The starting design was a 66-residue minibinder that laid two helices against the lineage-specific thermal regulator protein of unclassified bacterial viruses.

Target sequence: MTNTETLVLRTLYNKELSGLQVIESIADIKGKSLDIGLFYPVFQKLEEKELIKSRWGTERSSDRGGARKRYYRLTQSGEKALADIQGFDNSLDWDFA

Starting design: MPKLDLRKLSPEERREYRIAYRYLKRLERRLLRAMKEKDPDAAFESFKPEMLAAWFRYMAAARKAQ

This is the structural model for those sequences.
């Protein structure tokens, strides 16, 4: 699993976020702007692996002419994968230490 | 990010790489423009099929230069 995939899982821990909210949170963590297009294959792969799932939000579409947001959350498998990664990270470390 | 050595590509493979890369970057600019004109979340999701196809094409071409 790539570092970007891991960051997506970490960002969604105990949260439900839109795709752009996930990207923004990762950008804040890394302290730089990110290529938004990069995340399409990342979200697709995680969803195919059933580590995340998505739903449409309940926002009214008629306000400002906008459409509903697509929200992502961890599945039970995603939560397990994140827990396994955190154990693995402790043994390897410290790309950031 | 994969390390790329374009010298590993044949002329035909290098041409495909350049076309795929340019298309992907043009599509990203269209996405950013659409996000400014409309609901950014809706634009992000509506571009998904074309962006995935562009990324698959680019990654296949770039893999040959790894």
């Amino acid at each position: 699993m790539t570092n970007t995939e891991t960051l997506v899982l970490r960002t969604l821990y105990n949260k439900e976020l839109s795709g752009l909210q996930v990207i923004e949170s990762i950008a804040d963590i890394k302290g730089k702007s990110l290529d938004i297009g990069l995340f399409y294959p990342v979200f697709q792969k995680l969803e195919e692996k059933e580590l995340i799932k998505s739903r449409w939000g309940t926002e009214r579409s008629s306000d400002r002419g906008g459409a509903r947001k697509r929200y992502y959350r961890l599945t039970q498998s995603g939560e397990k994968a994140l827990a396994d990664i955190q154990g693995f990270d402790n043994s390897l470390d410290w790309d950031f230490a | 990010m994969p390390k790329l050595d374009l010298r590993k590509l044949s002329p035909e493979e290098r041409r495909e790489y350049r076309i795929a890369y340019r298309y992907l970057k043009r599509l990203e600019r269209r996405l950013l423009r659409a996000m400014k004109e409309k609901d950014p979340d809706a634009a992000f999701e509506s571009f998904k099929p074309e962006m995935l196809a562009a990324w698959f094409r680019y990654m296949a071409a770039a893999r040959k230069a790894q």

The binder's second helix made most of the contacts. Its Phe44 sat among the target's Leu20, Ile23, Ile36, Tyr40 and Phe43, while its Trp55 lay against the target's Gly37, Leu38 and Pro41 and hydrogen-bonded to the Gly37 backbone. The binder's Leu31, Lys48, Met51 and Leu52 also gathered around the target's Tyr40. All structures and binding changes here came from computer prediction, with nothing measured at the bench.

The first candidate, glutamine in place of the binder's Asp39, was predicted to weaken binding. Both side chains only grazed the target's Ala67 from a binder loop, so the contacts offered little explanation.

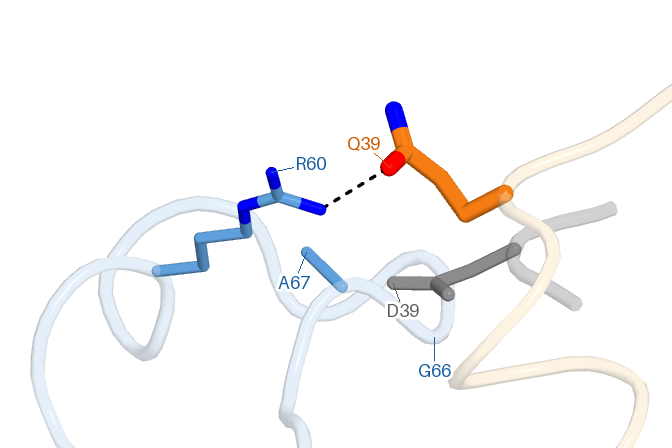
Glutamine (orange) in place of Asp39 (gray), with the target's Arg60, Gly66 and Ala67 in blue. Dashes in these pictures mark polar contacts in a single prediction; the text goes by what most predictions agree on, which may be fewer bonds.

Arginine in place of Lys48, on the binder's second helix, was predicted to strengthen binding and became the running best. Like lysine, it rested against the target's Tyr40, but it also brought its positive charge near the target's Arg70. Its flat guanidinium group may have suited the aromatic ring well enough to offset that repulsion.

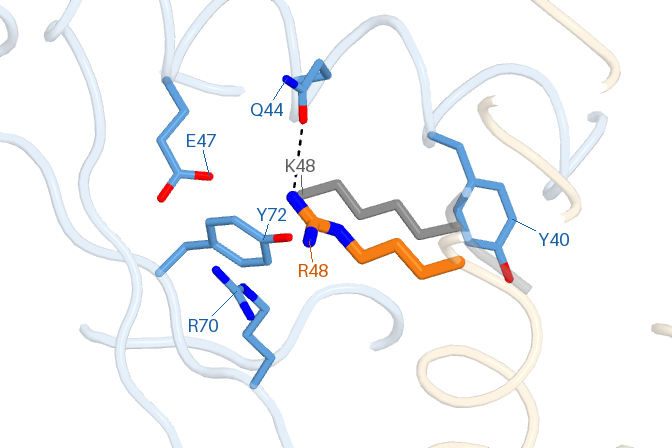
Arginine in place of Lys48, with the target's Tyr40 and Arg70.

Glutamines in place of the binder's Leu31 and Leu52 sharply weakened predicted binding. Both leucines had touched the target's Tyr40, with Leu52 also reaching its Gln44, and the candidate had no reliable docked position. Polar amides probably made poorer covers for the ring, though the two mutations' effects could not be separated.

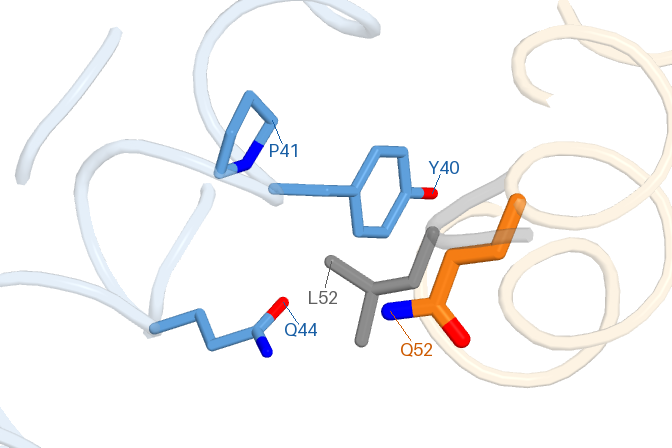
Glutamine in place of Leu52, with the target's Tyr40, Pro41 and Gln44.

With glutamine in place of Glu28, on the binder's first helix, binding was predicted to weaken greatly. The glutamate had sat near the target's Asp35, so removing its charge might have been expected to relieve repulsion. Instead the complex could no longer be modelled with confidence, which that contact did not explain.

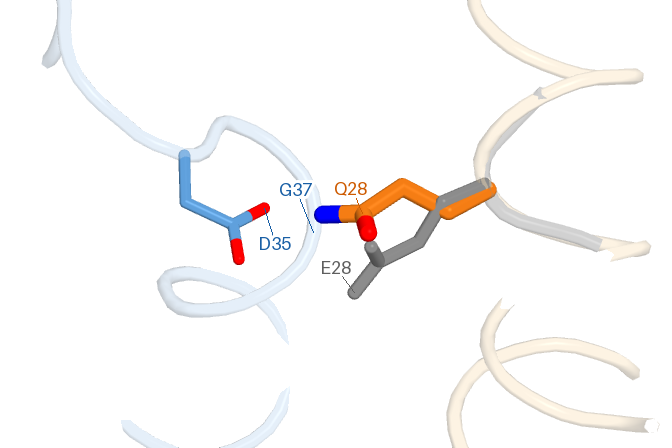
Glutamine in place of Glu28, overlaid on the earlier pose, with the target's Asp35 and Gly37.

Tryptophan in place of the binder's Phe47 was predicted to weaken binding. Either ring merely brushed the target's Tyr40, so the extra bulk added little there. The binder's Phe44 picked up a contact with the target's Gly19, leaving no obvious cause for the decline.

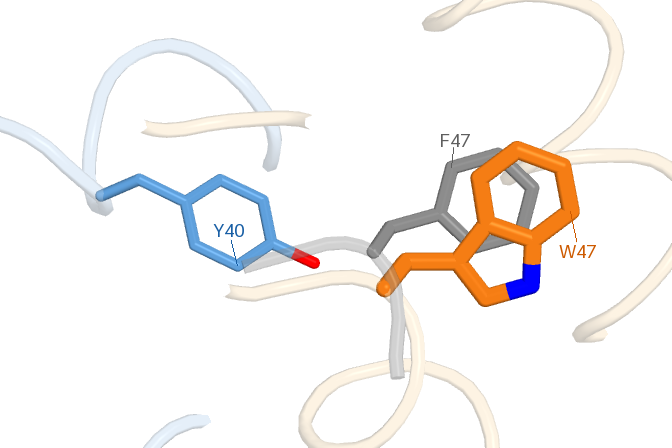
Tryptophan in place of Phe47, with the target's Tyr40.

Glutamate in place of Lys38, in the binder's loop, left predicted binding about the same. The lysine had only skimmed the target's Arg64, and the glutamate found no lasting partner despite its complementary charge. The running best still differed from the start only by Arg48.

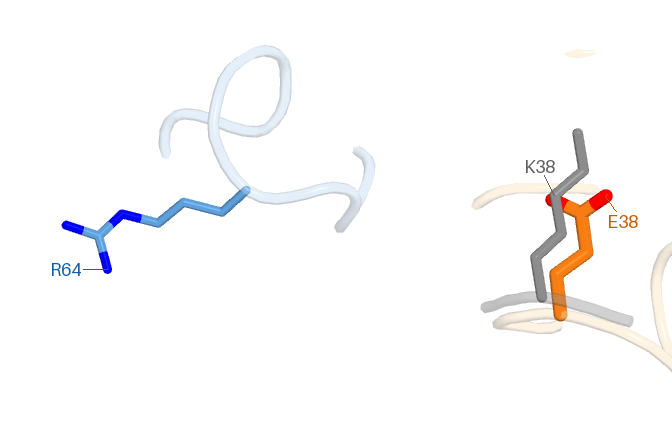
Glutamate in place of Lys38, with the target's Arg64.

Serine in place of the binder's Glu37, together with proline in place of its Trp55, was predicted to weaken binding severely. Position 37 had no stable contact before or after. Proline, however, gave up the tryptophan's hydrogen bond and all its packing against the target's Gly37, Leu38 and Pro41. Since proline also disrupts helices, it was the likelier cause, although it was not tested alone.

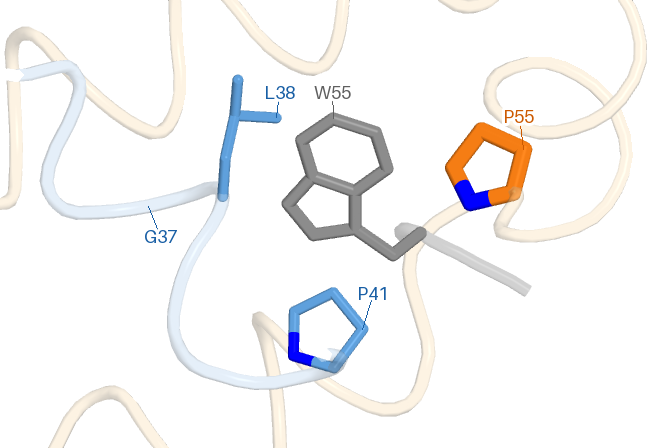
Proline in place of Trp55, with the target's Gly37, Leu38 and Pro41.

Aspartate in place of the binder's Lys38 made little difference to predicted binding. The shorter acid also formed no persistent contact with the target, suggesting that charge mattered little at this peripheral position.

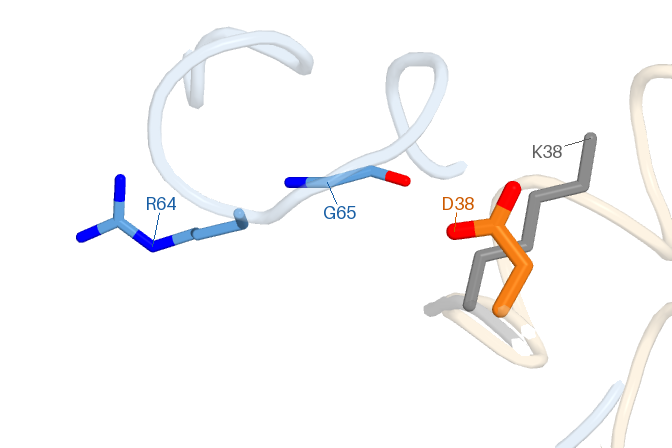
Aspartate in place of Lys38, with the target's Arg64 and Gly65.

Arginine in place of the binder's Glu28 was predicted to weaken binding by a wide margin. A positive side chain could in principle have paired with the target's Asp35, but no dependable arrangement emerged. With both neutral and positive replacements faring poorly, the glutamate may have served the binder's own structure, which has many basic residues nearby.

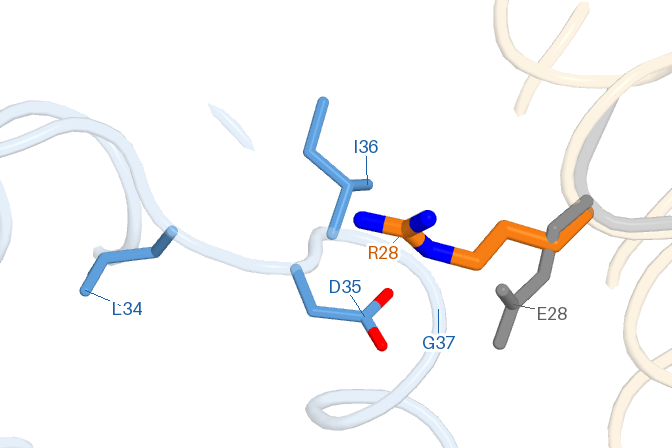
Arginine in place of Glu28, overlaid on the earlier pose, with the target's Asp35 and Ile36.

The next candidate carried arginine in place of the binder's Glu45 and proline in place of its Trp55, and predicted binding weakened steeply. Glu45 had lain against the target's Trp56 and Arg70, where a positive charge would plausibly be repelled. The binder's placement became uncertain, but the proline had already featured in one large loss, so the arginine's share remained unknown.

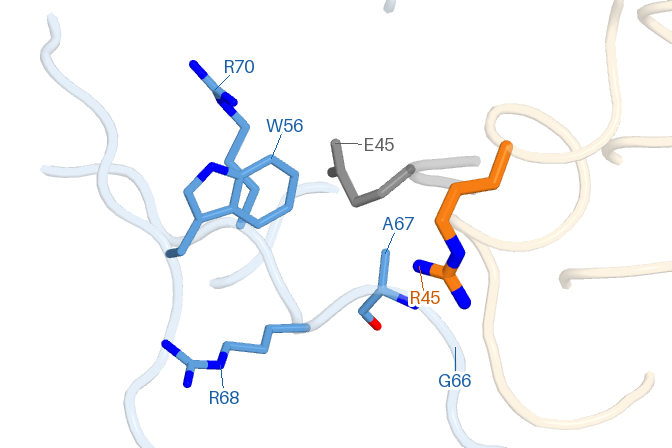
Arginine in place of Glu45, overlaid on the earlier pose, with the target's Trp56, Arg68 and Arg70.

Glutamates in place of the binder's Ala42 and Arg48 were predicted to strengthen binding. Glu42 settled against the target's Ala67, which alanine had scarcely reached. Glu48 kept the contact with the target's Tyr40 and replaced the like-charge encounter with its Arg70 by a salt bridge. The binder's Glu45 also gained a contact with the target's Lys69. Acids plausibly suited this basic stretch of the target, though neither mutation could take sole credit. Both passed into the new running best.

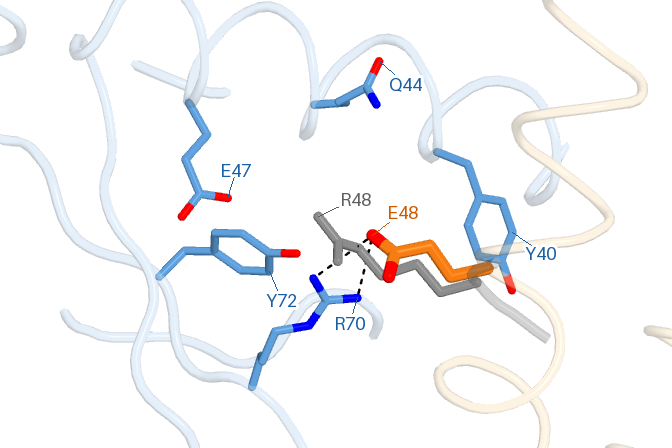
Glutamate in place of Arg48, with the target's Tyr40 and Arg70.

Alanine in place of the binder's Glu42, with leucine in place of its Glu48, was predicted to weaken binding drastically. No convincing complex remained, and leucine could not have formed the salt bridge to the target's Arg70. This candidate also differed from the previous running best only in having leucine rather than arginine at 48, which pointed to the leucine. Lysine, arginine and glutamate had all been accommodated, so the site seemed to prefer a flexible chain with a polar tip.

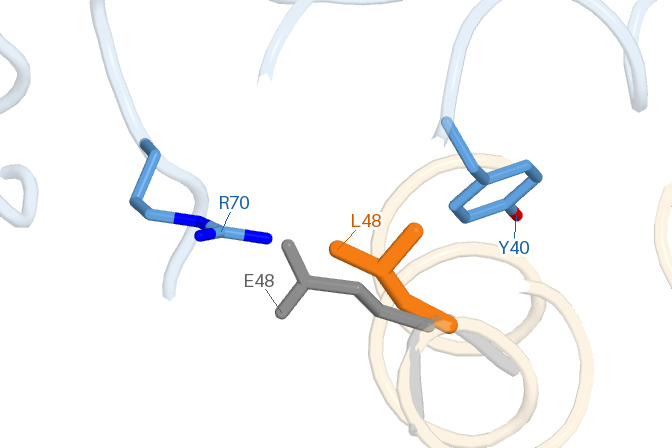
Leucine in place of Glu48, overlaid on the earlier pose, with the target's Tyr40 and Arg70.

Phenylalanine in place of the binder's Glu48 and tryptophan in place of its Met51 brought a large predicted weakening of binding. The glutamate had bridged to the target's Arg70, and the methionine had fitted against its Gly37 and Tyr40. Lost charge, crowding by two rigid rings, or both could explain why this candidate failed to dock reliably.

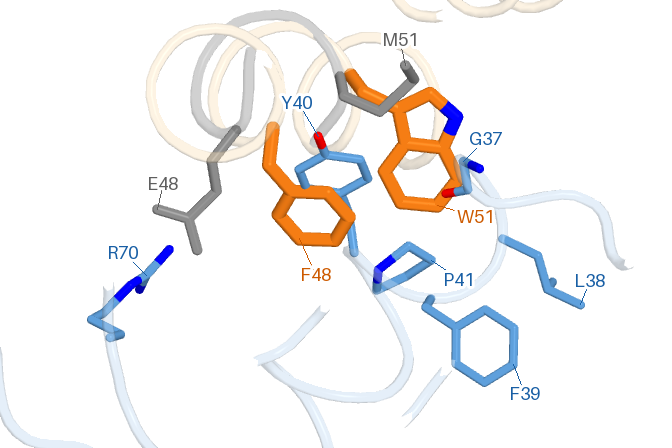
Phenylalanine in place of Glu48 and tryptophan in place of Met51, overlaid on the earlier pose, with the target's Gly37, Tyr40 and Arg70.

With tryptophan in place of the binder's Leu31 and valine in place of its Leu52, binding was predicted to be far weaker. Leu31 had contacted the target's Ile36 and Tyr40, and Leu52 its Tyr40, Pro41 and Gln44. Both replacements were hydrophobic, yet the binder's position was left unresolved. Shape therefore seemed to matter at one or both sites, with tryptophan perhaps too large or valine too short.

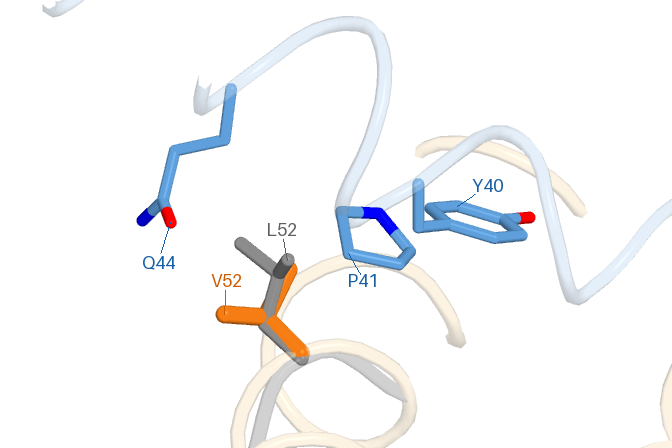
Valine in place of Leu52, overlaid on the earlier pose, with the target's Tyr40, Pro41 and Gln44.

Valine in place of the binder's Phe56 left predicted binding essentially unchanged. The ring had touched the target's Gln44, which valine no longer held, so that contact apparently contributed little. Phe56 stayed in the running best.

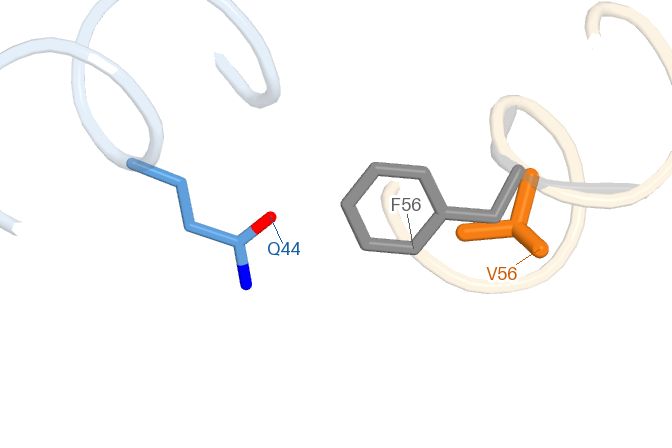
Valine in place of Phe56, with the target's Gln44.

Phenylalanine in place of the binder's Met59 was predicted to strengthen binding, and it was carried forward. Methionine had made no consistent contact, whereas the ring reached the target's Pro41, one helical turn beyond the binder's Trp55. Aromatic faces pack well against proline, which probably outweighed the contact lost between the binder's Leu31 and the target's Ile36.

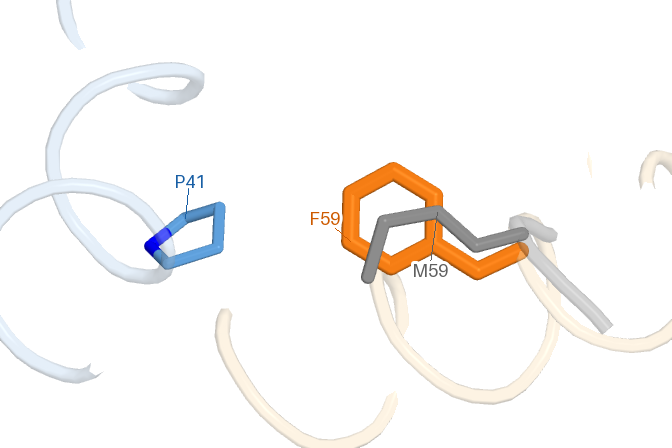
Phenylalanine in place of Met59, with the target's Pro41.

That candidate was the best overall, with Glu42, Glu48 and Phe59 as its only changes from the start. It had a confidently modelled interface and was predicted to bind far more strongly than the starting design.

Final design: MPKLDLRKLSPEERREYRIAYRYLKRLERRLLRAMKEKDPDEAFESFEPEMLAAWFRYFAAARKAQ

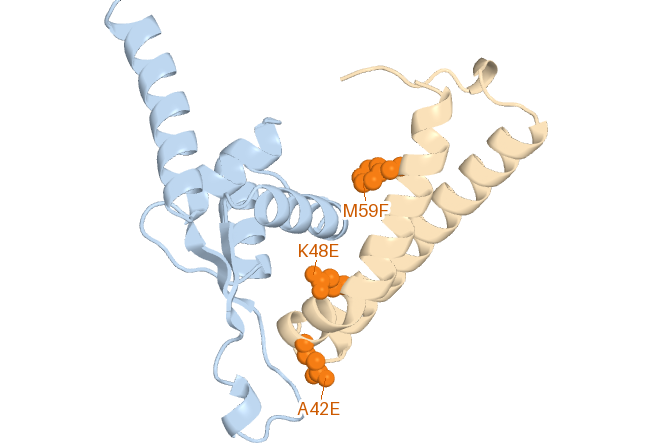
The final complex, with the target pale blue, the binder pale orange and the changed side chains as orange spheres.

For this target, the predictions favored a hydrophobic helical face with an acidic flank. The binder's Phe44, never mutated, filled the patch around the target's Leu20, Ile23, Ile36 and Phe43. The target's Tyr40 was best surrounded by medium-sized nonpolar side chains, the binder's Leu31, Met51 and Leu52. The target's Pro41 suited aromatic partners at binder positions 55 and 59, with Trp55 also supplying a hydrogen bond.

On the flank, the binder's Asp41 paired with the target's Lys69, its Glu45 and Glu48 paired with the target's Arg70, and its Glu42 met the target's Ala67. Binder positions 38 and 56 tolerated the changes tried, while Asp39, Phe47 and especially Glu28 were better left alone, for reasons the contacts did not reveal. The predictions argued against a hydrophobic residue at 48, proline in the second helix, and making the leucine pair polar or changing its size.